# Editing a nanobody against a Capnocytophaga XRE family regulator

The starting design is a nanobody (VHH) set against a mostly helical surface of its target, an XRE family transcriptional regulator from Capnocytophaga. Both the structures and the effect of each edit are inferred by computation, not measured.

Target sequence: MIQAHTIQVNLKPEIIAQIDDTAIAHLHIKTSENTSTLKKWMRYGSEKLTHYSFLIALSEVFSLPVEELVEVHRS

Starting design: QWQLVESGGGLVQAGGSLRLSCTASGFTFSTKGMGWYRQTAGNEREWVAFIYSSGDTDYADSVKGRFTISRDNAKNTVYLQMNSLKPEDTAVYYCATWGRSPEYGGKLGKYWGQGTPVTVSS

Predicted starting complex, target first:
């Protein structure tokens, strides 16, 4: 019998690297978050980066399915 | 190989109009969001307008109501209709898209055209 897993979801490093000031401008409009707040999330990290609404916004900007934005770790 | 080619830039009087075009090749255009950006000397490129694969559009506040982005998927072309031009619209205009190109091993990148200069004189 398999025990329950702890699931961790993170943005892939290559996705984070593409969130420059131009991507942040789009994210500001799509998420209604201040650009300063978005820049803090990129610099310091935030659990909000893997909230579904944020992933949908990234998906639309990058034209990638949500599955390609994240890495999932099961432990 | 992915290619983006801008055209339609030039010299225009304030209050005038220009239509920019960006023709894409090497990828499936209809599935990609396409953007227009501009750059003045000594500054970073700033976003101007974006059109999603759905056809939905977003604009920077500085151009809203004056510029219109559109696309023709049959021609692999995105357009920027620029009306009521002001001297502060003077810049080199670029189109760009994000995507995974085979020539870079499938890594996500932002791909730019070479740019088309626009000068708006008073």
């Amino acid at each position: 019998m398999i025990q329950a897993h702890t699931i961790q979801v993170n943005l892939k490093p290559e996705i984070i690297a593409q969130i420059d000031d131009t991507a942040i401008a789009h994210l500001h409009i799509k998420t209604s978050e201040n650009t300063s707040t978005l820049k803090k999330w990129m610099r310091y990290g935030s659990e909000k980066l893997t909230h579904y609404s944020f992933l949908i916004a990234l998906s639309e900007v990058f034209s990638l399915p949500v599955e390609e934005l994240v890495e999932v770790h099961r432990s | 190989q992915w290619q983006l080619v801008e055209s339609g830039g030039g010299l225009v009087q304030a209050g005038g109009s220009l239509r920019l075009s960006c023709t894409a090749s090497g990828f499936t255009f209809s599935t990609k969001g396409m953007g227009w950006y501009r750059q003045t000397a000594g500054n970073e490129r700033e976003w101007v307008a974006f059109i999603y694969s759905s056809g939905d559009t977003d604009y920077a506040d500085s151009v809203k109501g004056r510029f219109t982005i559109s696309r023709d998927n049959a021609k692999n072309t995105v357009y920027l209709q620029m009306n009521s031009l002001k001297p502060e619209d003077t810049a080199v205009y670029y189109c760009a898209t994000w995507g995974r190109s085979p020539e870079y091993g499938g890594k996500l990148g932002k791909y730019w055209g070479q740019g088309t200069p626009v000068t708006v004189s008073s």

Numbering runs sequentially along each chain, without an antibody scheme.

In the binder's CDR3 loop, Trp98 lies against target Gln18, Ala23, His26, Val61 and Phe62, while Arg100, Leu108 and Lys110 add charged, hydrophobic and polar contacts nearby. From CDR2, Phe50, Tyr52 and Asp58 cover target His26, Ile29, Lys30 and Glu60, and Gly33 of CDR1 meets target Ser63. The framework joins in through Tyr37 and Trp47, both touching target His26.

Each variant is made from the template, the best design so far, and compared with it.

## 1. Leu108Ile and Gly109Pro

Binder Leu108 rests on target Gln18, Phe62 and Leu64, and its backbone hydrogen-bonds to Gln18. Its neighbour Gly109 only grazes that glutamine. The variant is predicted to bind far worse and has no reliable placement on the target. Isoleucine branches close to the backbone and proline restricts it, so either could distort CDR3.

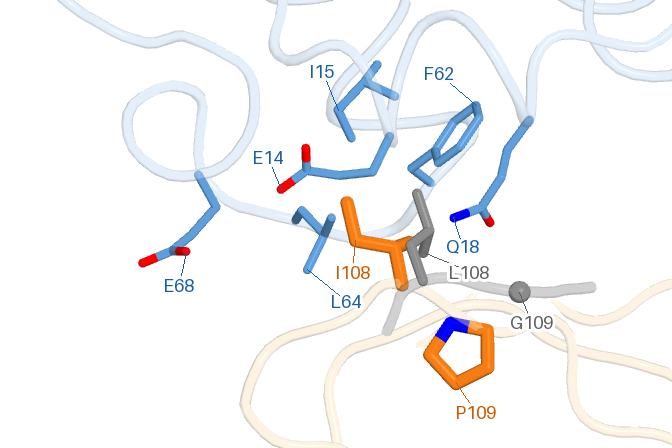
Leu108Ile and Gly109Pro near target Gln18, Phe62 and Leu64, with old side chains gray, new ones orange and target residues blue. Here and below, any dashes link polar atoms that lie close in one sampled model; the description keeps to bonds found in a majority of the models.

## 2. Phe50Arg and Tyr52Ala

In CDR2, Phe50 touches target His26, and Tyr52 lies along target Lys30 and Glu60. Replacing both is predicted to be severely damaging, and the new contacts are uncertain. Losing two aromatic rings may strip away too much packing surface, although this variant alone cannot show which loss matters.

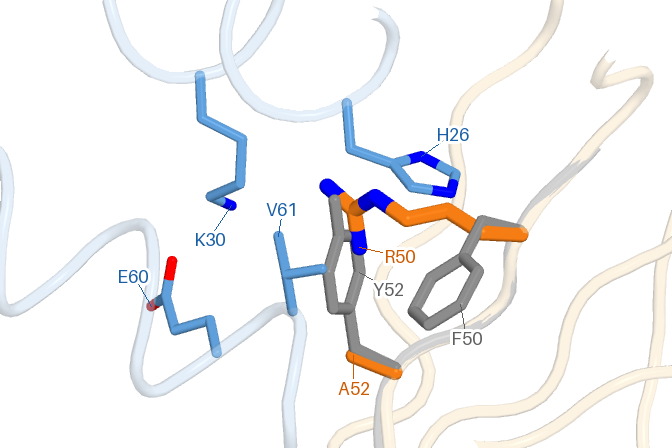
Phe50Arg and Tyr52Ala, overlaid on the template's pose, with target His26, Lys30, Glu60 and Val61.

## 3. Gly33Pro

Binder Gly33 hydrogen-bonds to target Ser63 through its backbone. With proline here, predicted binding is much worse and no dependable arrangement emerges. Proline lacks a backbone NH and adds a rigid ring, so it may disrupt that bond or crowd the close approach.

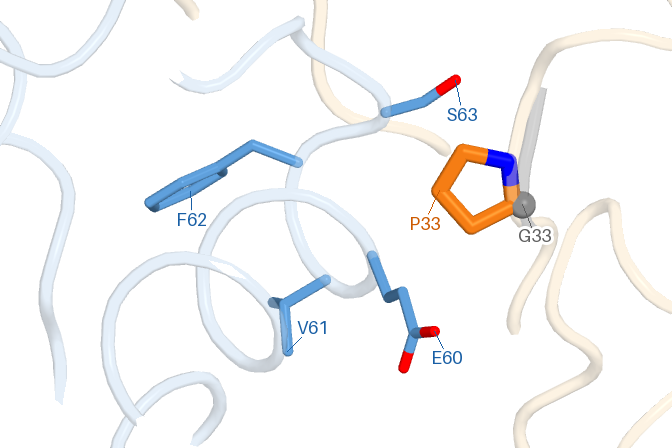
Gly33Pro beside the target stretch from Glu60 to Ser63.

## 4. Leu108Glu and Lys110Asn

Binder Leu108 covers target Phe62 and Leu64, while binder Lys110 hydrogen-bonds to target Thr22 and, by its backbone, Gln18. The pair of edits is predicted to be very damaging, leaving the binder's position unresolved. A carboxylate is costly to bury against hydrophobic side chains, though shortening residue 110 may also contribute.

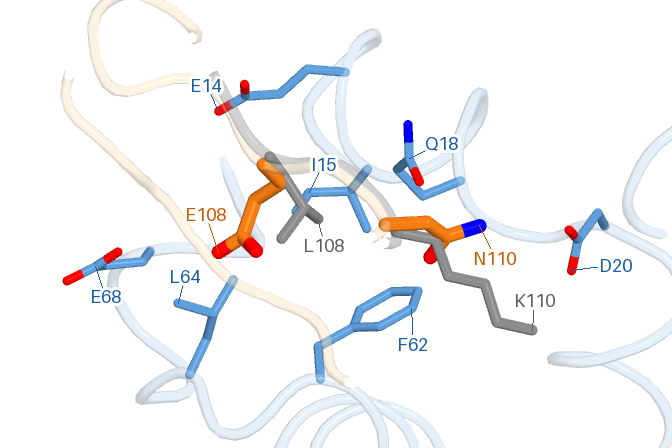
Leu108Glu and Lys110Asn, superimposed on the template's pose, near target Gln18, Asp20, Phe62 and Leu64.

## 5. Arg100Tyr and Lys110Ala

Binder Arg100 forms salt bridges with target Glu14 and Glu68, despite the nearby positive charge of target Lys12. Binder Lys110 bonds to target Gln18 and Thr22. This variant is predicted to bind much worse, and its contacts cannot be trusted. Both edits remove positive charge near acidic target residues, a plausible cause.

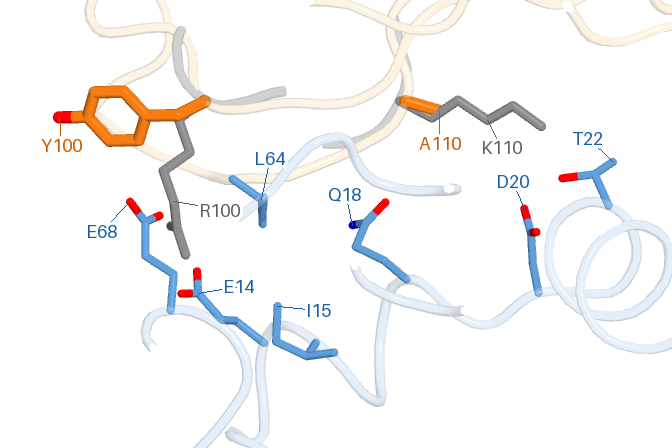
Arg100Tyr and Lys110Ala, placed in the template's pose, with target Glu14, Gln18, Asp20, Thr22 and Glu68.

## 6. Tyr59Leu and Leu108Arg

Tyr59 of CDR2 just brushes target Ile29, whereas Leu108 of CDR3 sits on target Phe62 and Leu64. Predicted binding falls sharply, with no convincing fit. Putting a charge on the hydrophobic patch seems the likelier problem, but the edits are not separated here.

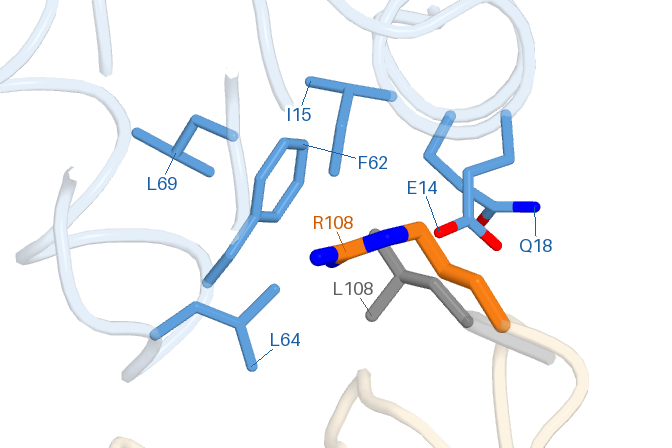
Leu108Arg, overlaid on the template's pose, among target Ile15, Gln18, Phe62 and Leu64.

## 7. Tyr59Arg

Binder Tyr59, with its glancing contact to target Ile29, now changes alone. The edit is predicted to be tolerated, with essentially no change, and is not carried forward. The arginine finds no consistent partner on the target, suggesting that this position contributes little to the interface.

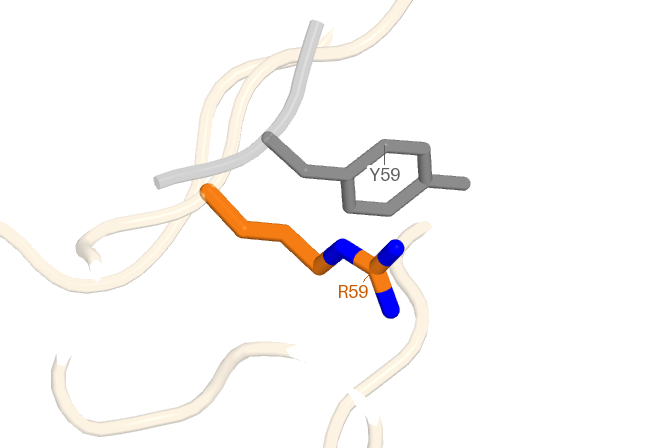
Tyr59Arg, with no target residue near enough to draw.

## 8. Phe50Arg

Binder Phe50, which leans on target His26, becomes arginine while binder Tyr52 stays in place. The edit is predicted to be advantageous, and this variant becomes the template.

Arg50 still touches His26, and now also reaches target Val61 and hydrogen-bonds to its backbone. A long side chain with a donor tip probably suits this spot because it can both pack and satisfy a backbone carbonyl. Elsewhere, binder Trp47 trades target Ala25 for Thr22, and binder Trp98 gains contact with Thr22 and a hydrogen bond to target Gln18. The hydrogen bonds from binder Tyr37 to target His26 and binder Lys110 to target Thr22 disappear.

Variant 2 differs from this one only by Tyr52Ala, which implicates the missing tyrosine in that earlier loss.

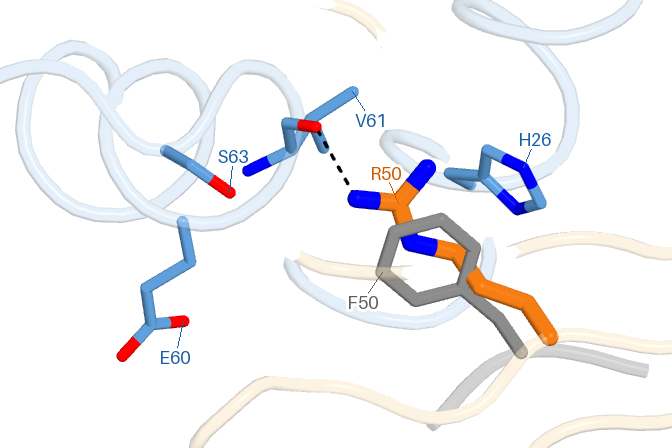
Phe50Arg with target His26, Glu60, Val61 and Ser63.

## 9. Trp98Tyr and Arg100Ile

Binder Trp98 now touches target Gln18, Thr22, Ala23, His26, Val61 and Phe62, while binder Arg100 pairs with target Glu14 and Glu68. Changing both is predicted to be highly damaging, and the complex is poorly defined. A smaller ring and lost salt bridges could each be responsible.

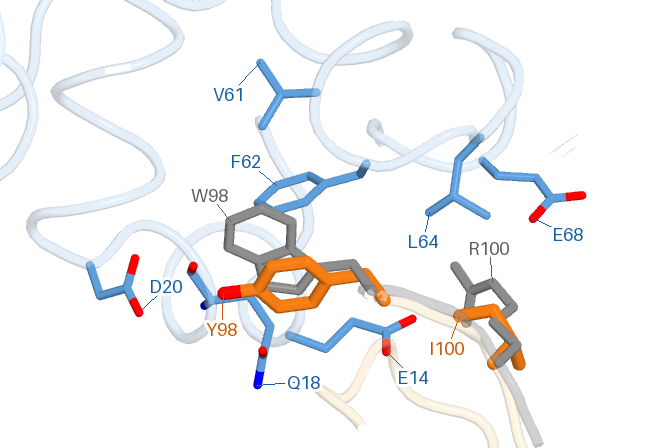
Trp98Tyr and Arg100Ile, set in the template's pose, near target Glu14, Gln18, Val61, Phe62 and Glu68.

## 10. Leu108Gln

In this template, binder Leu108 contacts target Gln18, Phe62 and Leu64, with a backbone hydrogen bond to target Glu14. The glutamine variant is predicted to bind far worse and cannot be placed with confidence. This single edit shows that position 108 matters in itself, probably because a polar amide cannot replace leucine's hydrophobic packing.

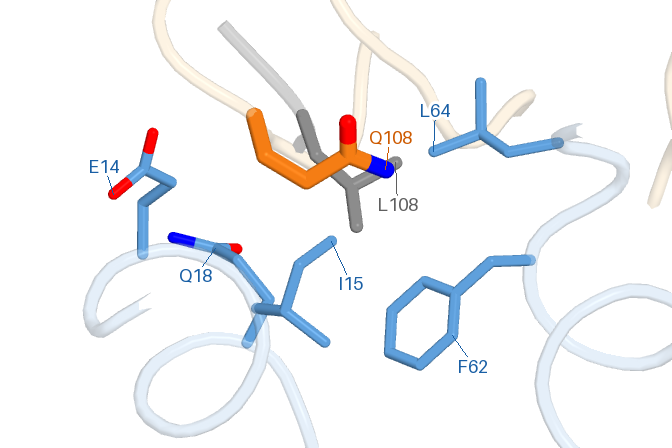
Leu108Gln beside target Ile15, Gln18, Phe62 and Leu64.

## 11. Arg100Ile

Besides forming its salt bridges, binder Arg100 here touches target Leu64 and hydrogen-bonds to the backbone of target Glu68. Isoleucine alone is predicted to be severely damaging, with no clear geometry to inspect. A short, nonpolar side chain presumably leaves the target's glutamates without a partner. This edit could suffice to explain variant 9.

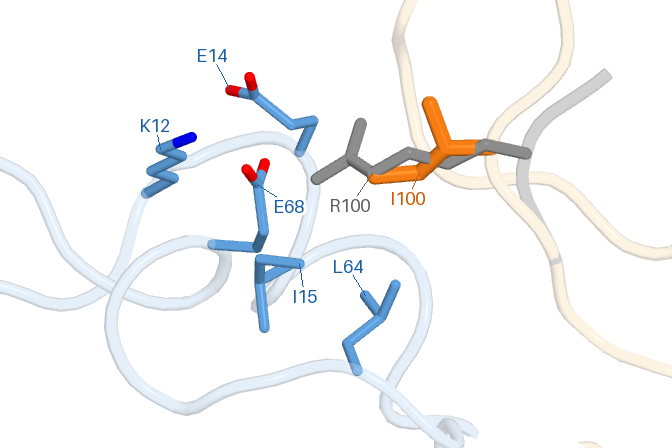
Arg100Ile with target Lys12, Glu14, Leu64 and Glu68.

## 12. Leu108Pro

Binder Leu108 uses its side chain against target Phe62 and Leu64 and its backbone toward target Glu14. Proline makes predicted binding much worse, and the docking becomes uncertain. Being nonpolar is evidently not enough: proline has neither leucine's reach nor a backbone NH to donate.

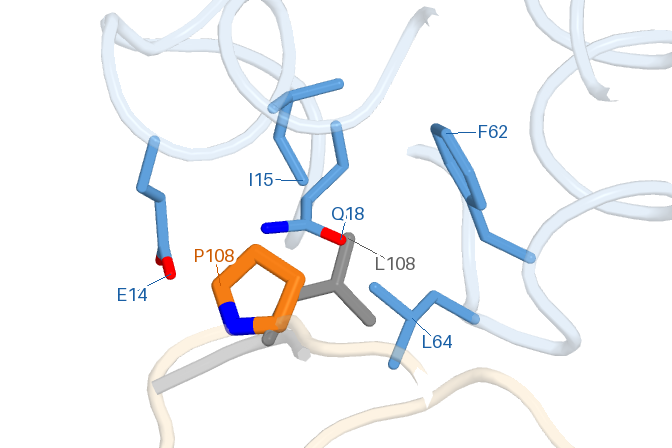
Leu108Pro, superimposed on the template's pose, near target Glu14, Gln18, Phe62 and Leu64.

## 13. Arg50Lys and Asp58Glu

Binder Arg50 spans target His26 and Val61, and binder Asp58 touches target Ile29. Both edits preserve charge. The variant is predicted to bind far better, and both pass into the new template.

Lys50 keeps the His26 contact and the hydrogen bond to Val61's backbone, though it no longer packs against that valine. Glu58 stays on Ile29 and adds a hydrogen bond to His26. Glutamate's extra methylene probably supplies the reach, and the slimmer lysine may fit well beside it, but the gain can only be credited to the pair.

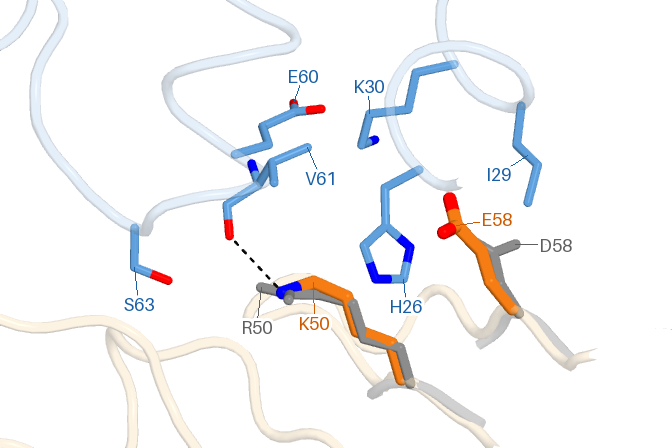
Arg50Lys and Asp58Glu with target His26, Ile29 and Val61.

## 14. Glu58Asp and Trp98Tyr

Binder Glu58 bonds to target His26 and touches Ile29. Binder Trp98 bonds to target Gln18 and lies against Thr22, Ala23, His26, Val61 and Phe62. Together these edits are predicted to be very damaging. Asp58 retains only Ile29, and Tyr98 only Phe62. Tyrosine seems too small to span the surface that tryptophan covers, although the lost bond from position 58 may share the blame.

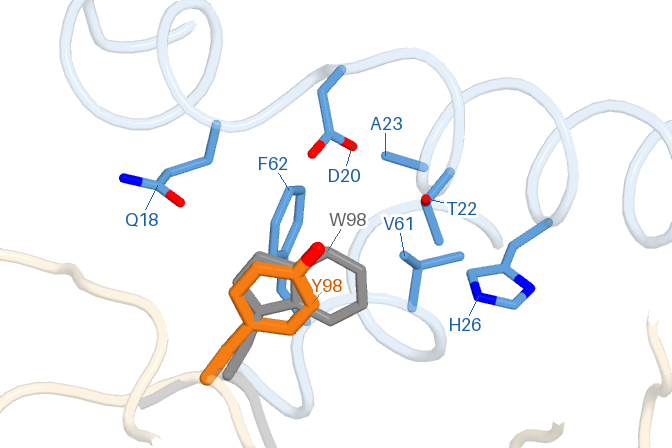
Trp98Tyr among target Gln18, Thr22, Ala23, His26, Val61 and Phe62.

## 15. Lys32Met and Gly33Leu

In CDR1, Lys32 makes marginal contact with target Ser63, to which the backbone of Gly33 hydrogen-bonds. The variant is predicted to bind much worse, without a settled orientation. As in variant 3, there may be little room for a side chain at position 33, though an effect of methionine cannot be excluded.

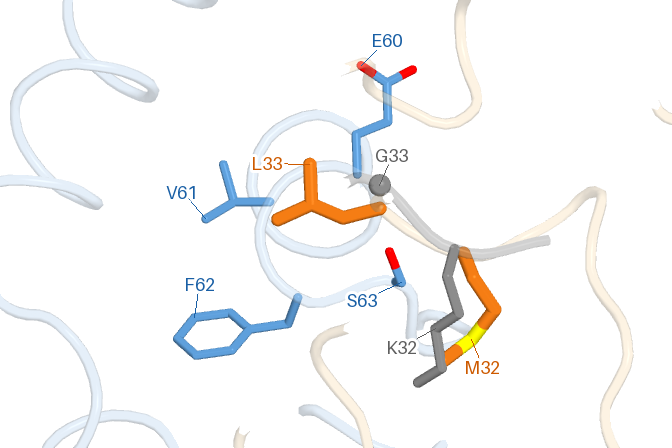
Lys32Met and Gly33Leu beside target Glu60 through Ser63.

## 16. Arg100Ser

Binder Arg100, still bridging target Glu14 and Glu68, gives way to a small polar residue. The edit is predicted to be strongly damaging and yields no trustworthy contacts. Serine, like isoleucine and tyrosine, lacks a positive charge, so the site probably needs charge and reach beyond simple polarity.

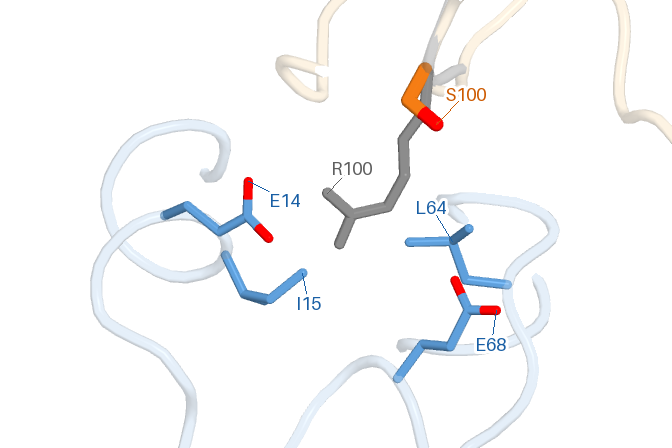
Arg100Ser, overlaid on the template's pose, with target Glu14, Ile15, Leu64 and Glu68.

## The final design and what this target wants

The best design is variant 13, which carries Phe50Lys and Asp58Glu relative to the start. It is predicted to bind far better than the starting design, with a confidently modelled interface.

Final sequence: QWQLVESGGGLVQAGGSLRLSCTASGFTFSTKGMGWYRQTAGNEREWVAKIYSSGDTEYADSVKGRFTISRDNAKNTVYLQMNSLKPEDTAVYYCATWGRSPEYGGKLGKYWGQGTPVTVSS

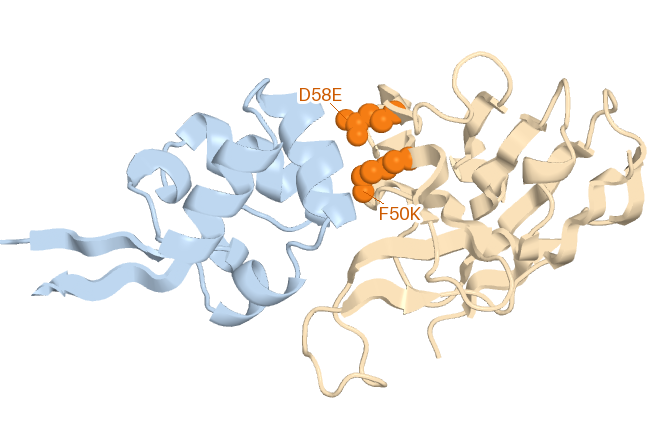
The final complex, with the target pale blue, the binder pale orange and the changed side chains, Lys50 and Glu58, as orange spheres.

The predictions favor a CDR3 with a broad aromatic residue, Trp98, between target Gln18, His26 and Phe62; a long cation, Arg100, between target Glu14 and Glu68; and hydrophobic Leu108 on target Ile15, Phe62 and Leu64. Single edits support positions 100 and 108, while the case for 98 rests on its contacts and on paired edits.

In CDR2 they favor keeping the ring of Tyr52 and combining a long, positive hydrogen-bond donor at 50, aimed at target Val61's backbone, with glutamate at 58, reaching target His26. Binder position 59 appears more permissive. Binder Lys110 ends in a salt bridge with target Asp20 but is never edited alone, and framework Tyr37 and Trp47 remain untested.

The changes to avoid, on these predictions, are neutral residues at binder position 100, polar or charged residues or proline at 108, smaller side chains at 52 and probably 98, and proline or bulk in place of Gly33.